# Antibody Fv design against a MerR family transcriptional regulator

Target, a MerR family transcriptional regulator from the Terrabacteria group: MGLFNKGEDVPRYVISVAARLVGTTPHKLRAYERAGLISPARTEGNIRLYSDRDIQRLRRINALTQRGVNLAGVKLILEMEEKRGGR

Starting Fv, with heavy (HC) and light (LC) chains each numbered sequentially: VH: EVQLQQSGPELVKPGASVKVSCKASGYISDHAFIYWVKQNHGESLEWIAYIIVYDDRTFYNQKFQGKATVTLDKSSSTAFMHLNSLTSEDSAVYYCAREEGAQQFWGQGTLVTVSA VL: QAVVTQESALTTSPGETVTLTCRSSTGADITGQGPNWVQEKPDHLFSGLIGVNSSRAPGVPARFSGSLTGDKAVLTITGAQTEDEAIYFCALVYLIHMVFGGGTKLTVL

Modelled complex:
Amino acid sequence: MGLFNKGEDVPRYVISVAARLVGTTPHKLRAYERAGLISPARTEGNIRLYSDRDIQRLRRINALTQRGVNLAGVKLILEMEEKRGGR
Amino acid sequence: EVQLQQSGPELVKPGASVKVSCKASGYISDHAFIYWVKQNHGESLEWIAYIIVYDDRTFYNQKFQGKATVTLDKSSSTAFMHLNSLTSEDSAVYYCAREEGAQQFWGQGTLVTVSA
Amino acid sequence: QAVVTQESALTTSPGETVTLTCRSSTGADITGQGPNWVQEKPDHLFSGLIGVNSSRAPGVPARFSGSLTGDKAVLTITGAQTEDEAIYFCALVYLIHMVFGGGTKLTVL
Repeated sequence: MGLFNKGEDVPRYVISVAARLVGTTPHKLRAYERAGLISPARTEGNIRLYSDRDIQRLRRINALTQRGVNLAGVKLILEMEEKRGGR
Repeated sequence: EVQLQQSGPELVKPGASVKVSCKASGYISDHAFIYWVKQNHGESLEWIAYIIVYDDRTFYNQKFQGKATVTLDKSSSTAFMHLNSLTSEDSAVYYCAREEGAQQFWGQGTLVTVSA
Repeated sequence: QAVVTQESALTTSPGETVTLTCRSSTGADITGQGPNWVQEKPDHLFSGLIGVNSSRAPGVPARFSGSLTGDKAVLTITGAQTEDEAIYFCALVYLIHMVFGGGTKLTVL
């Protein structure tokens, strides 16, 4: 196992690939970013690149929206989960 | 630690209605989901409905659409489930549960018996 | 019409490692919504064990761990204790639909 703590944070996926990995659309991924739920890296050409950690977070965001939680509610829930997980 | 206390057992006749209560001993966080589960004779569990506490929106298992109505009174920290037009198939133990992140708290269950 | 399948019964001994599985008949990806694992002890006493992202609930003994691969959720009890004798349910959520497995009765002899 050579990859590592920082491998999860390496920007890897363009939005179309990220959407496929998450099981959603690029439109929804952009909406999540506009709501402040995700902040992917950008190339010099301003192309979004998502890391493996971003994909994990996006799967959770997408799952909560599919349960009917609106984006403000998703933000609140994620903040609670990250606070407890940081312990 | 928050505890969920459900109302006591109900023995009713076919065609009647019951309202089961589920009271939290503390404040119910906006992060929570409150859901209701039916435990059948064979010990199987069926999801009935849930409430998103944040905005009070409710979602139902289609099987229970029209049978069950769930509500939440935030001021009393009490959830309710109303079951109408009871038949013997509705005889079961009913649970409320509160999901908040990895935590799940379950009520003690309410036995509903529908007897001719 | 998803069906969630669990072993109906398992027997283990104190100190042994036992693995319970939970599988969707559709093979649907369940990541992000998490499989929930719930323990039922005698007299209908339900306790949540594992929730979102396979996280152990606070206060649950460290011998309980959850994992997820594709369509399969796994609950592992490392070093089973006699008090772990119980029925274990998993619940899978897809969109708004929550589906419970039939439960696994674990006997610890």

Every structure and binding outcome described here was predicted by computation, not measured.

## Trial 1: HC Glu100Trp, LC Gln33Asp

This pair scored far below the starting design and left the binding position uncertain. HC Glu100, in CDR-H3, had only grazed target Met80, while LC Gln33, in CDR-L1, had rested against target Ala63 and hydrogen-bonded to Gln66. The shorter aspartate may have missed those partners, or tryptophan may have crowded the interface.

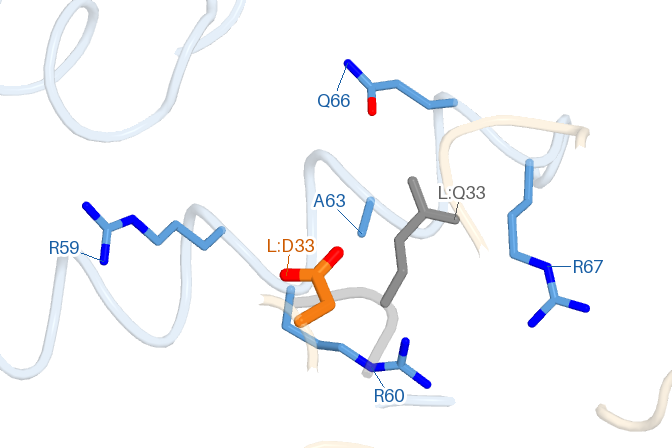
LC Gln33Asp overlaid on the earlier pose near target Arg60, Ala63 and Gln66, with the old side chain gray, the new one orange and target residues blue. Here and below, any dashes link polar atoms that lie close in one sampled model; a bond that most other predictions lack is treated as absent in the text.

## Trial 2: HC Phe33Glu, HC Tyr50Leu, LC Val93Ala

The three edits ranked far worse, with no reliable complex predicted. HC Phe33, in CDR-H1, had covered target Leu64, Arg67, Val69 and Ile77, a largely nonpolar patch poorly suited to glutamate. HC Tyr50 had hydrogen-bonded to the backbone of target Arg67, which a leucine side chain cannot do, and LC Val93 had packed against that same arginine.

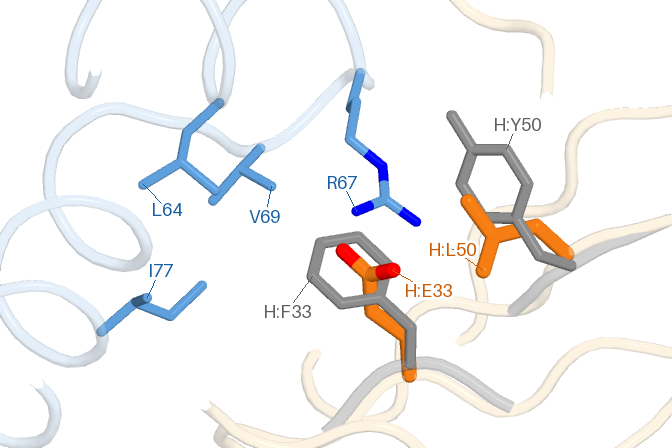
HC Phe33Glu and Tyr50Leu overlaid on the earlier pose beside target Leu64, Arg67, Val69 and Ile77.

## Trial 3: HC Tyr54Thr, LC Val52Gln

The modelled interface deteriorated sharply, and the placement of the Fv became uncertain. HC Tyr54, in CDR-H2, had lain across target Ala72, Gly73 and Leu76, a surface threonine was probably too small to cover. In CDR-L2, polar glutamine also replaced the compact valine that had leaned on target Arg60.

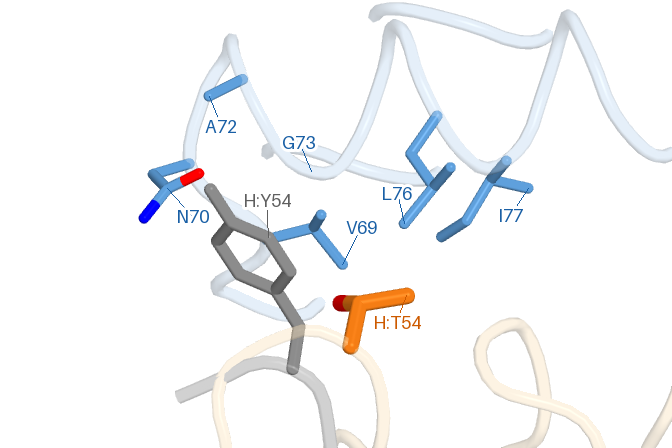
HC Tyr54Thr near target Ala72, Gly73 and Leu76.

## Trial 4: HC Ile52Phe, LC Leu95Asp

This variant ranked worse and gave no dependable binding geometry. HC Ile52 had fitted against Gly68 and Val69 in a target loop, where a ring may have been too bulky. LC Leu95, in CDR-L3, had packed against target Gln66, and aspartate introduced a charge beside that neutral partner.

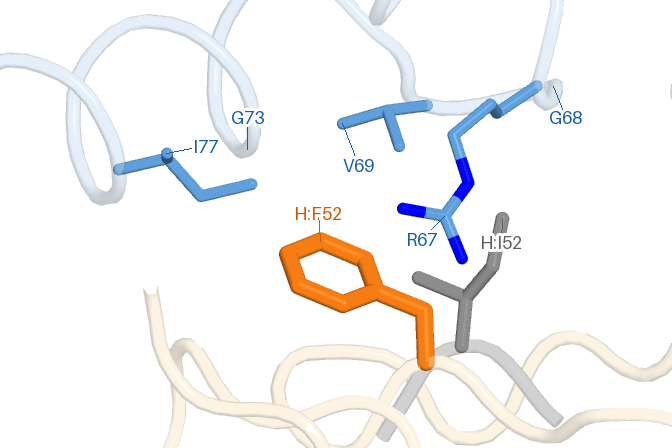
HC Ile52Phe near target Gly68 and Val69.

## Trial 5: HC Tyr50Arg, HC Tyr54Leu, HC Asp55Ser, LC Leu95Gly

Together these edits scored far below the working design, still the starting Fv, and yielded no trustworthy complex. They removed the tyrosine bonded to the target Arg67 backbone, the ring over target Gly73 and the leucine against target Gln66. HC Asp55 had only brushed target Asn70, so the other changes seemed likelier causes.

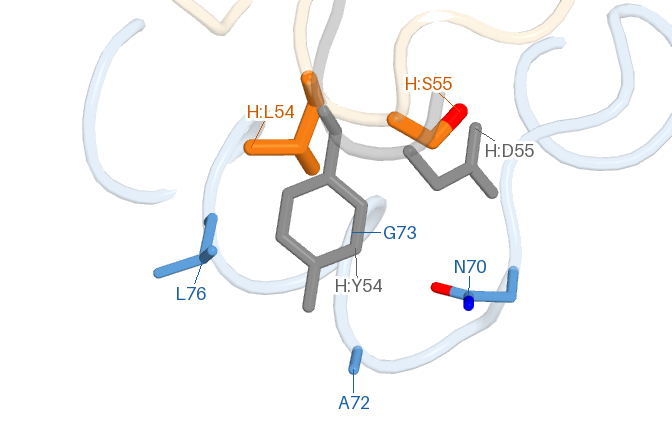
HC Tyr54Leu and Asp55Ser near target Asn70, Ala72, Gly73 and Leu76.

## Trial 6: HC Tyr54Phe, LC Leu95Ser

The pair ranked better and became the working design. HC Phe54 kept the contacts with target Ala72, Gly73 and Leu76, suggesting that this nonpolar surface needed the ring but not the hydroxyl. LC Ser95 exchanged packing on target Gln66 for a hydrogen bond to its backbone. Elsewhere, LC Asp29 gained a salt bridge with target Arg59.

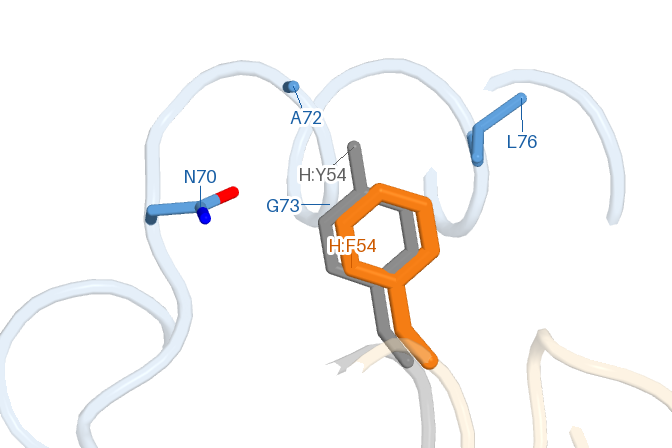
HC Tyr54Phe beside target Asn70, Ala72, Gly73 and Leu76.

## Trial 7: HC Asp55Asn, LC Ile96Glu

With these edits the design ranked far worse, and its binding position was unresolved. HC Asp55 had made only slight contact with target Asn70, whereas LC Ile96 had packed against target Arg67. Glutamate might seem a natural partner for arginine, but that residue already paired with HC Glu99, and nonpolar support may have mattered more than another charge.

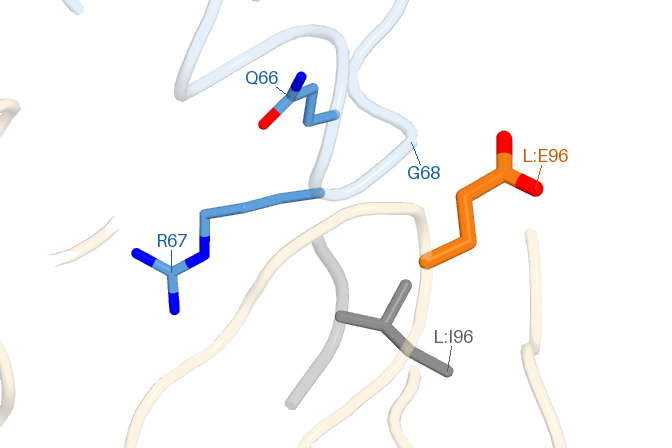
LC Ile96Glu near target Gln66, Arg67 and Gly68.

## Trial 8: HC Ala102Gly, HC Gln103Asp

The modelled interface improved, and both CDR-H3 edits were carried forward. Neither old residue had held a steady target contact in the working design. HC Asp103 formed a salt bridge with target Arg84, a plausible source of the gain, while HC Gly102 just reached target Glu81. LC Gly32 also regained a backbone hydrogen bond to target Arg60.

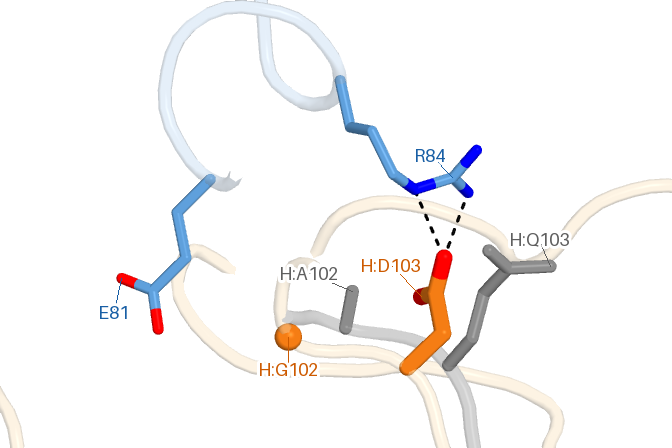
HC Gln103Asp and Ala102Gly near target Glu81 and Arg84.

## Trial 9: LC Asn53Thr, LC Met98Leu

These edits scored below the working design and were dropped. Neither position, in CDR-L2 and CDR-L3 respectively, touched the target consistently before or after. The hydrogen bond from LC Gly32 to target Arg60 disappeared, but the local contacts did not explain why.

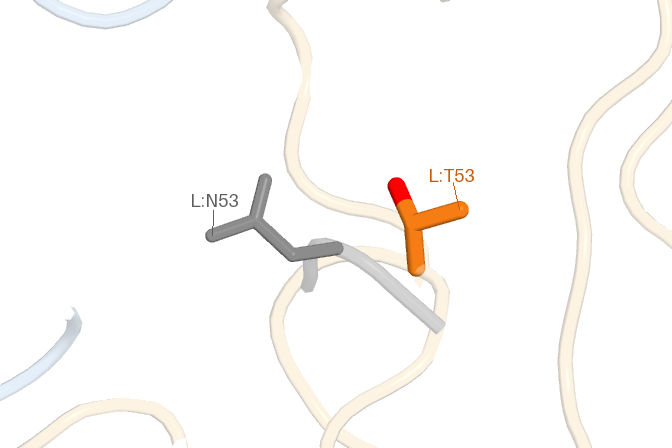
LC Asn53Thr, with no target residue close enough to be drawn.

## Trial 10: LC Ser54Gly, LC Val93Trp, LC Met98Leu

This combination scored above the working design and replaced it. LC Trp93 packed against target Arg67 as valine had, perhaps more effectively, since an indole offers arginine a broad aromatic face. LC positions 54 and 98 remained without steady target contacts, and HC Tyr35 lost a hydrogen bond to target Arg67. No edit's contribution was isolated.

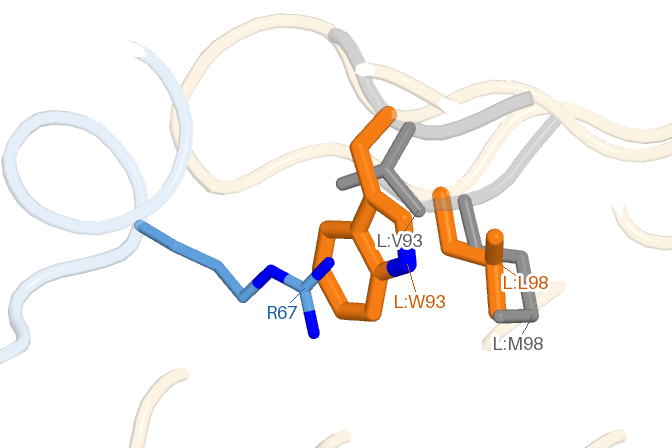
LC Val93Trp and Met98Leu, shown with target Arg67.

## Trial 11: HC Phe33Ser, LC Asn53Tyr

The variant fell far below the working design, with no well-defined complex. Serine removed the ring that had covered target Arg67, Val69 and Ile77, probably leaving that patch poorly filled. LC Asn53 had only skimmed target Glu81 and Arg87, and the larger tyrosine may have been hard to accommodate there.

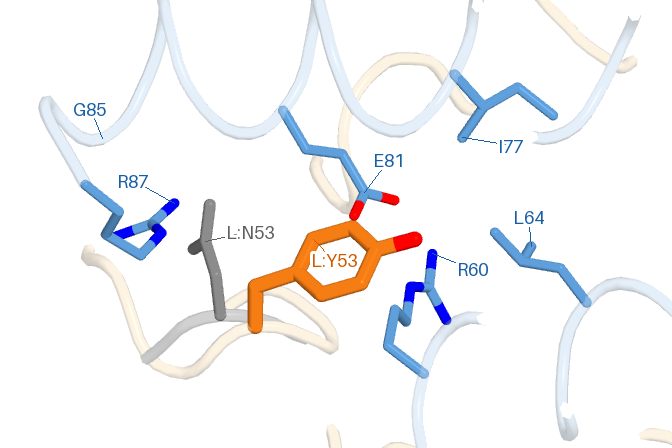
LC Asn53Tyr overlaid on the earlier pose near target Glu81, Gly85 and Arg87.

## Trial 12: HC Phe33Trp, LC Thr31Ala, LC Ile96His

These three edits ranked far worse. HC Trp33 kept target Arg67 and Ile77 but exchanged Val69 for Leu64, so the larger ring apparently sat differently. LC Thr31 had packed against target Gln56 and Arg59, whereas alanine only grazed Arg59. LC His96 retained isoleucine's contact with target Arg67, and HC Glu99 lost a salt bridge with target Arg60.

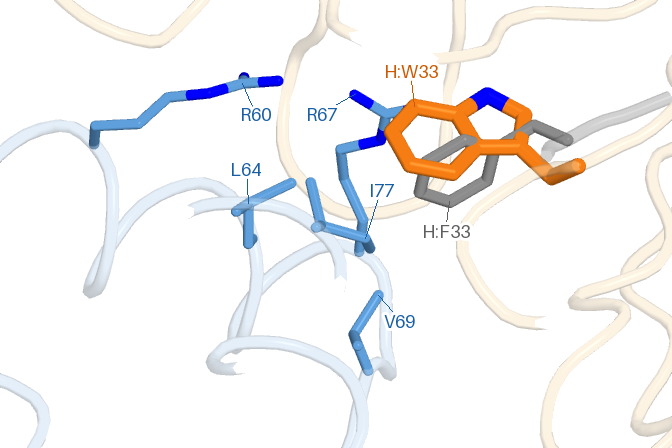
HC Phe33Trp among target Leu64, Arg67, Val69 and Ile77.

## Trial 13: HC Tyr35Trp, HC Asp55Asn, LC Asn53Thr, LC Arg56Gly

The modelled interface improved, and all four edits entered the working design. LC Thr53 packed against target Glu81, which asparagine had only skimmed. LC Gly56 made a backbone hydrogen bond to target Arg84 where arginine had lacked steady contact, and removing its positive charge may have eased that approach. HC Trp35 newly brushed target Arg67, and HC Asn55 lightly touched target Gly68 as well as Asn70.

HC Glu99 lost its salt bridge with target Arg60 but also an unfavorable proximity to target Glu81. The tolerance of HC Asp55Asn here pointed toward LC Ile96Glu as the problem in trial 7, although the backgrounds differed.

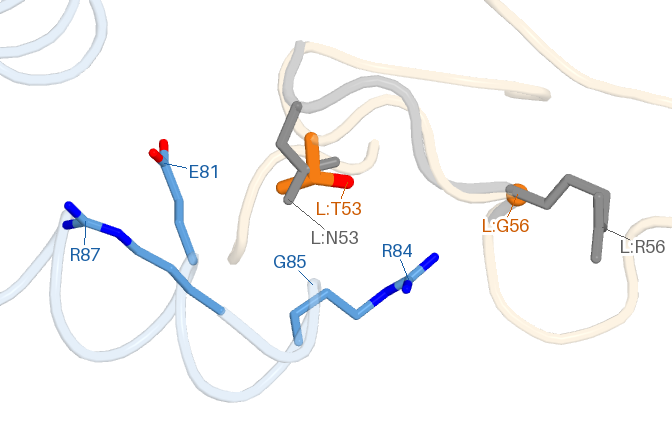
LC Asn53Thr and Arg56Gly near target Glu81, Arg84, Gly85 and Arg87.

## Trial 14: HC Asn55Asp, LC Ser95Gly

This pair scored far below the working design. LC Gly95 lost serine's hydrogen bond to the target Gln66 backbone, leaving faint contacts with Gln66 and Arg67, while HC Asp55 no longer reached target Gly68. HC Phe54 stopped packing against target Asn70, and LC Asp29 and Thr31 against target Arg59, although LC Thr31 gained a hydrogen bond there. Since earlier working designs had carried HC Asp55, losing the serine seemed the likelier cause.

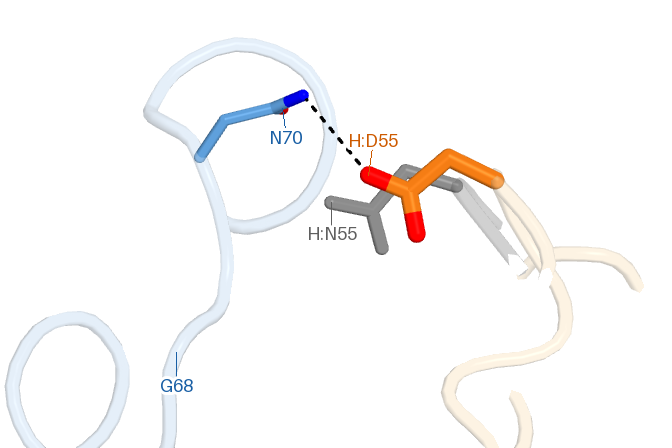
HC Asn55Asp near target Gly68 and Asn70.

## Trial 15: HC Asn55Ser, LC Asp29Arg, LC Trp93Gly, LC Ser95His

The modelled interface deteriorated greatly. LC Arg29 lost the packing and salt bridge with target Arg59, as expected for like charges. LC Gly93 gave up the contact with target Arg67, LC His95 lost the bond to the target Gln66 backbone, and HC Ser55 had no steady partner. HC Phe54 and LC Thr53 also lost packing on target Asn70 and Glu81, respectively. New contacts from HC Trp35 and LC Gln33 to target Arg67 evidently did not compensate.

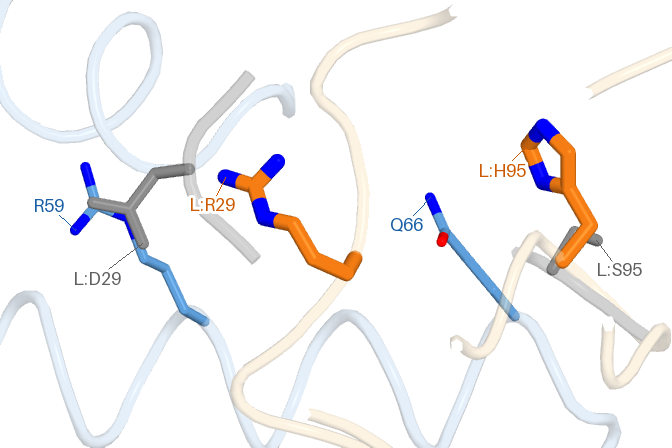
LC Ser95His and Asp29Arg near target Arg59 and Gln66.

## Trial 16: HC Tyr50Met, HC Glu99Thr, LC Ile96Leu

The variant ranked far worse and could not be placed reliably on the target. All three original residues had engaged target Arg67. Methionine lacked the hydroxyl for its backbone, threonine lacked the charge for its side chain, and leucine changed the shape of the packing. The two polar losses seemed the likelier causes.

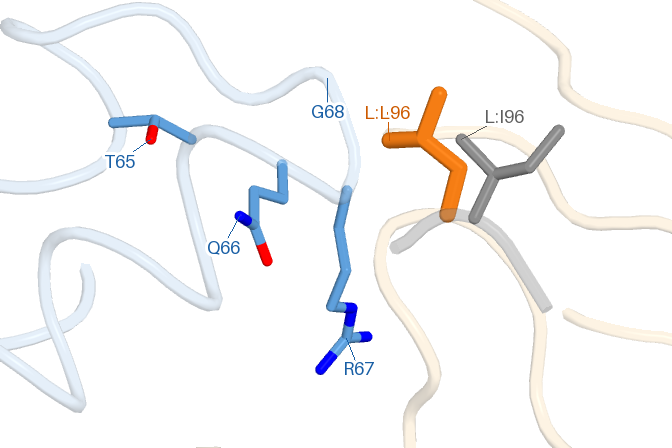
LC Ile96Leu overlaid on the earlier pose near target Gln66, Arg67 and Gly68.

## The resulting design

The best design came from trial 13 and included the edits of trials 6, 8 and 10. It ranked far better than the start, with a confidently predicted interface.

Final sequence: VH: EVQLQQSGPELVKPGASVKVSCKASGYISDHAFIWWVKQNHGESLEWIAYIIVFNDRTFYNQKFQGKATVTLDKSSSTAFMHLNSLTSEDSAVYYCAREEGGDQFWGQGTLVTVSA VL: QAVVTQESALTTSPGETVTLTCRSSTGADITGQGPNWVQEKPDHLFSGLIGVTGSGAPGVPARFSGSLTGDKAVLTITGAQTEDEAIYFCALWYSIHLVFGGGTKLTVL

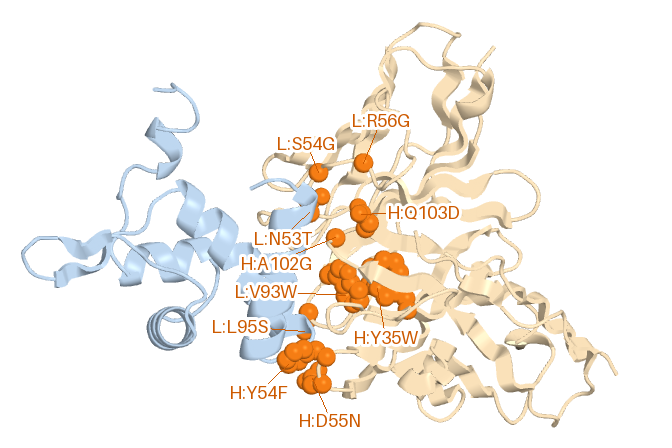
The whole final complex, with the target pale blue, the binder pale orange and side chains differing from the start as orange spheres.

## What the predictions favored

Edits always came in groups, so individual preferences remained inferences. The interface centered on target Arg67, held by an acid at HC Glu99, a hydroxyl reaching its backbone from HC Tyr50, and packing from HC Phe33, LC Trp93 and LC Ile96.

The neighboring nonpolar surface favored phenylalanine at HC 33, over target Val69 and Ile77, and at HC 54, over target Ala72, Gly73 and Leu76. HC His31 covered target Leu76, Ile77 and Met80. Target Gly68 was met by packing from HC Ile52 and Phe59 and a backbone hydrogen bond from HC Arg57.

Around this core, the predictions favored acids at LC 29 and HC 103 for target Arg59 and Arg84, and a small hydroxyl at LC 95 for the target Gln66 backbone. Compact residues completed the rim: LC Thr31 against target Gln56 and Arg59, LC Gly32 and Val52 at target Arg60, LC Thr53 at target Glu81, and LC Gly56 at target Arg84.

The changes to avoid, all seen only in variants that ranked worse, were replacing HC Phe33, HC Tyr50 or LC Ile96, removing the ring at HC 54, shrinking LC 93, losing the serine at LC 95, and placing a positive charge opposite target Arg59.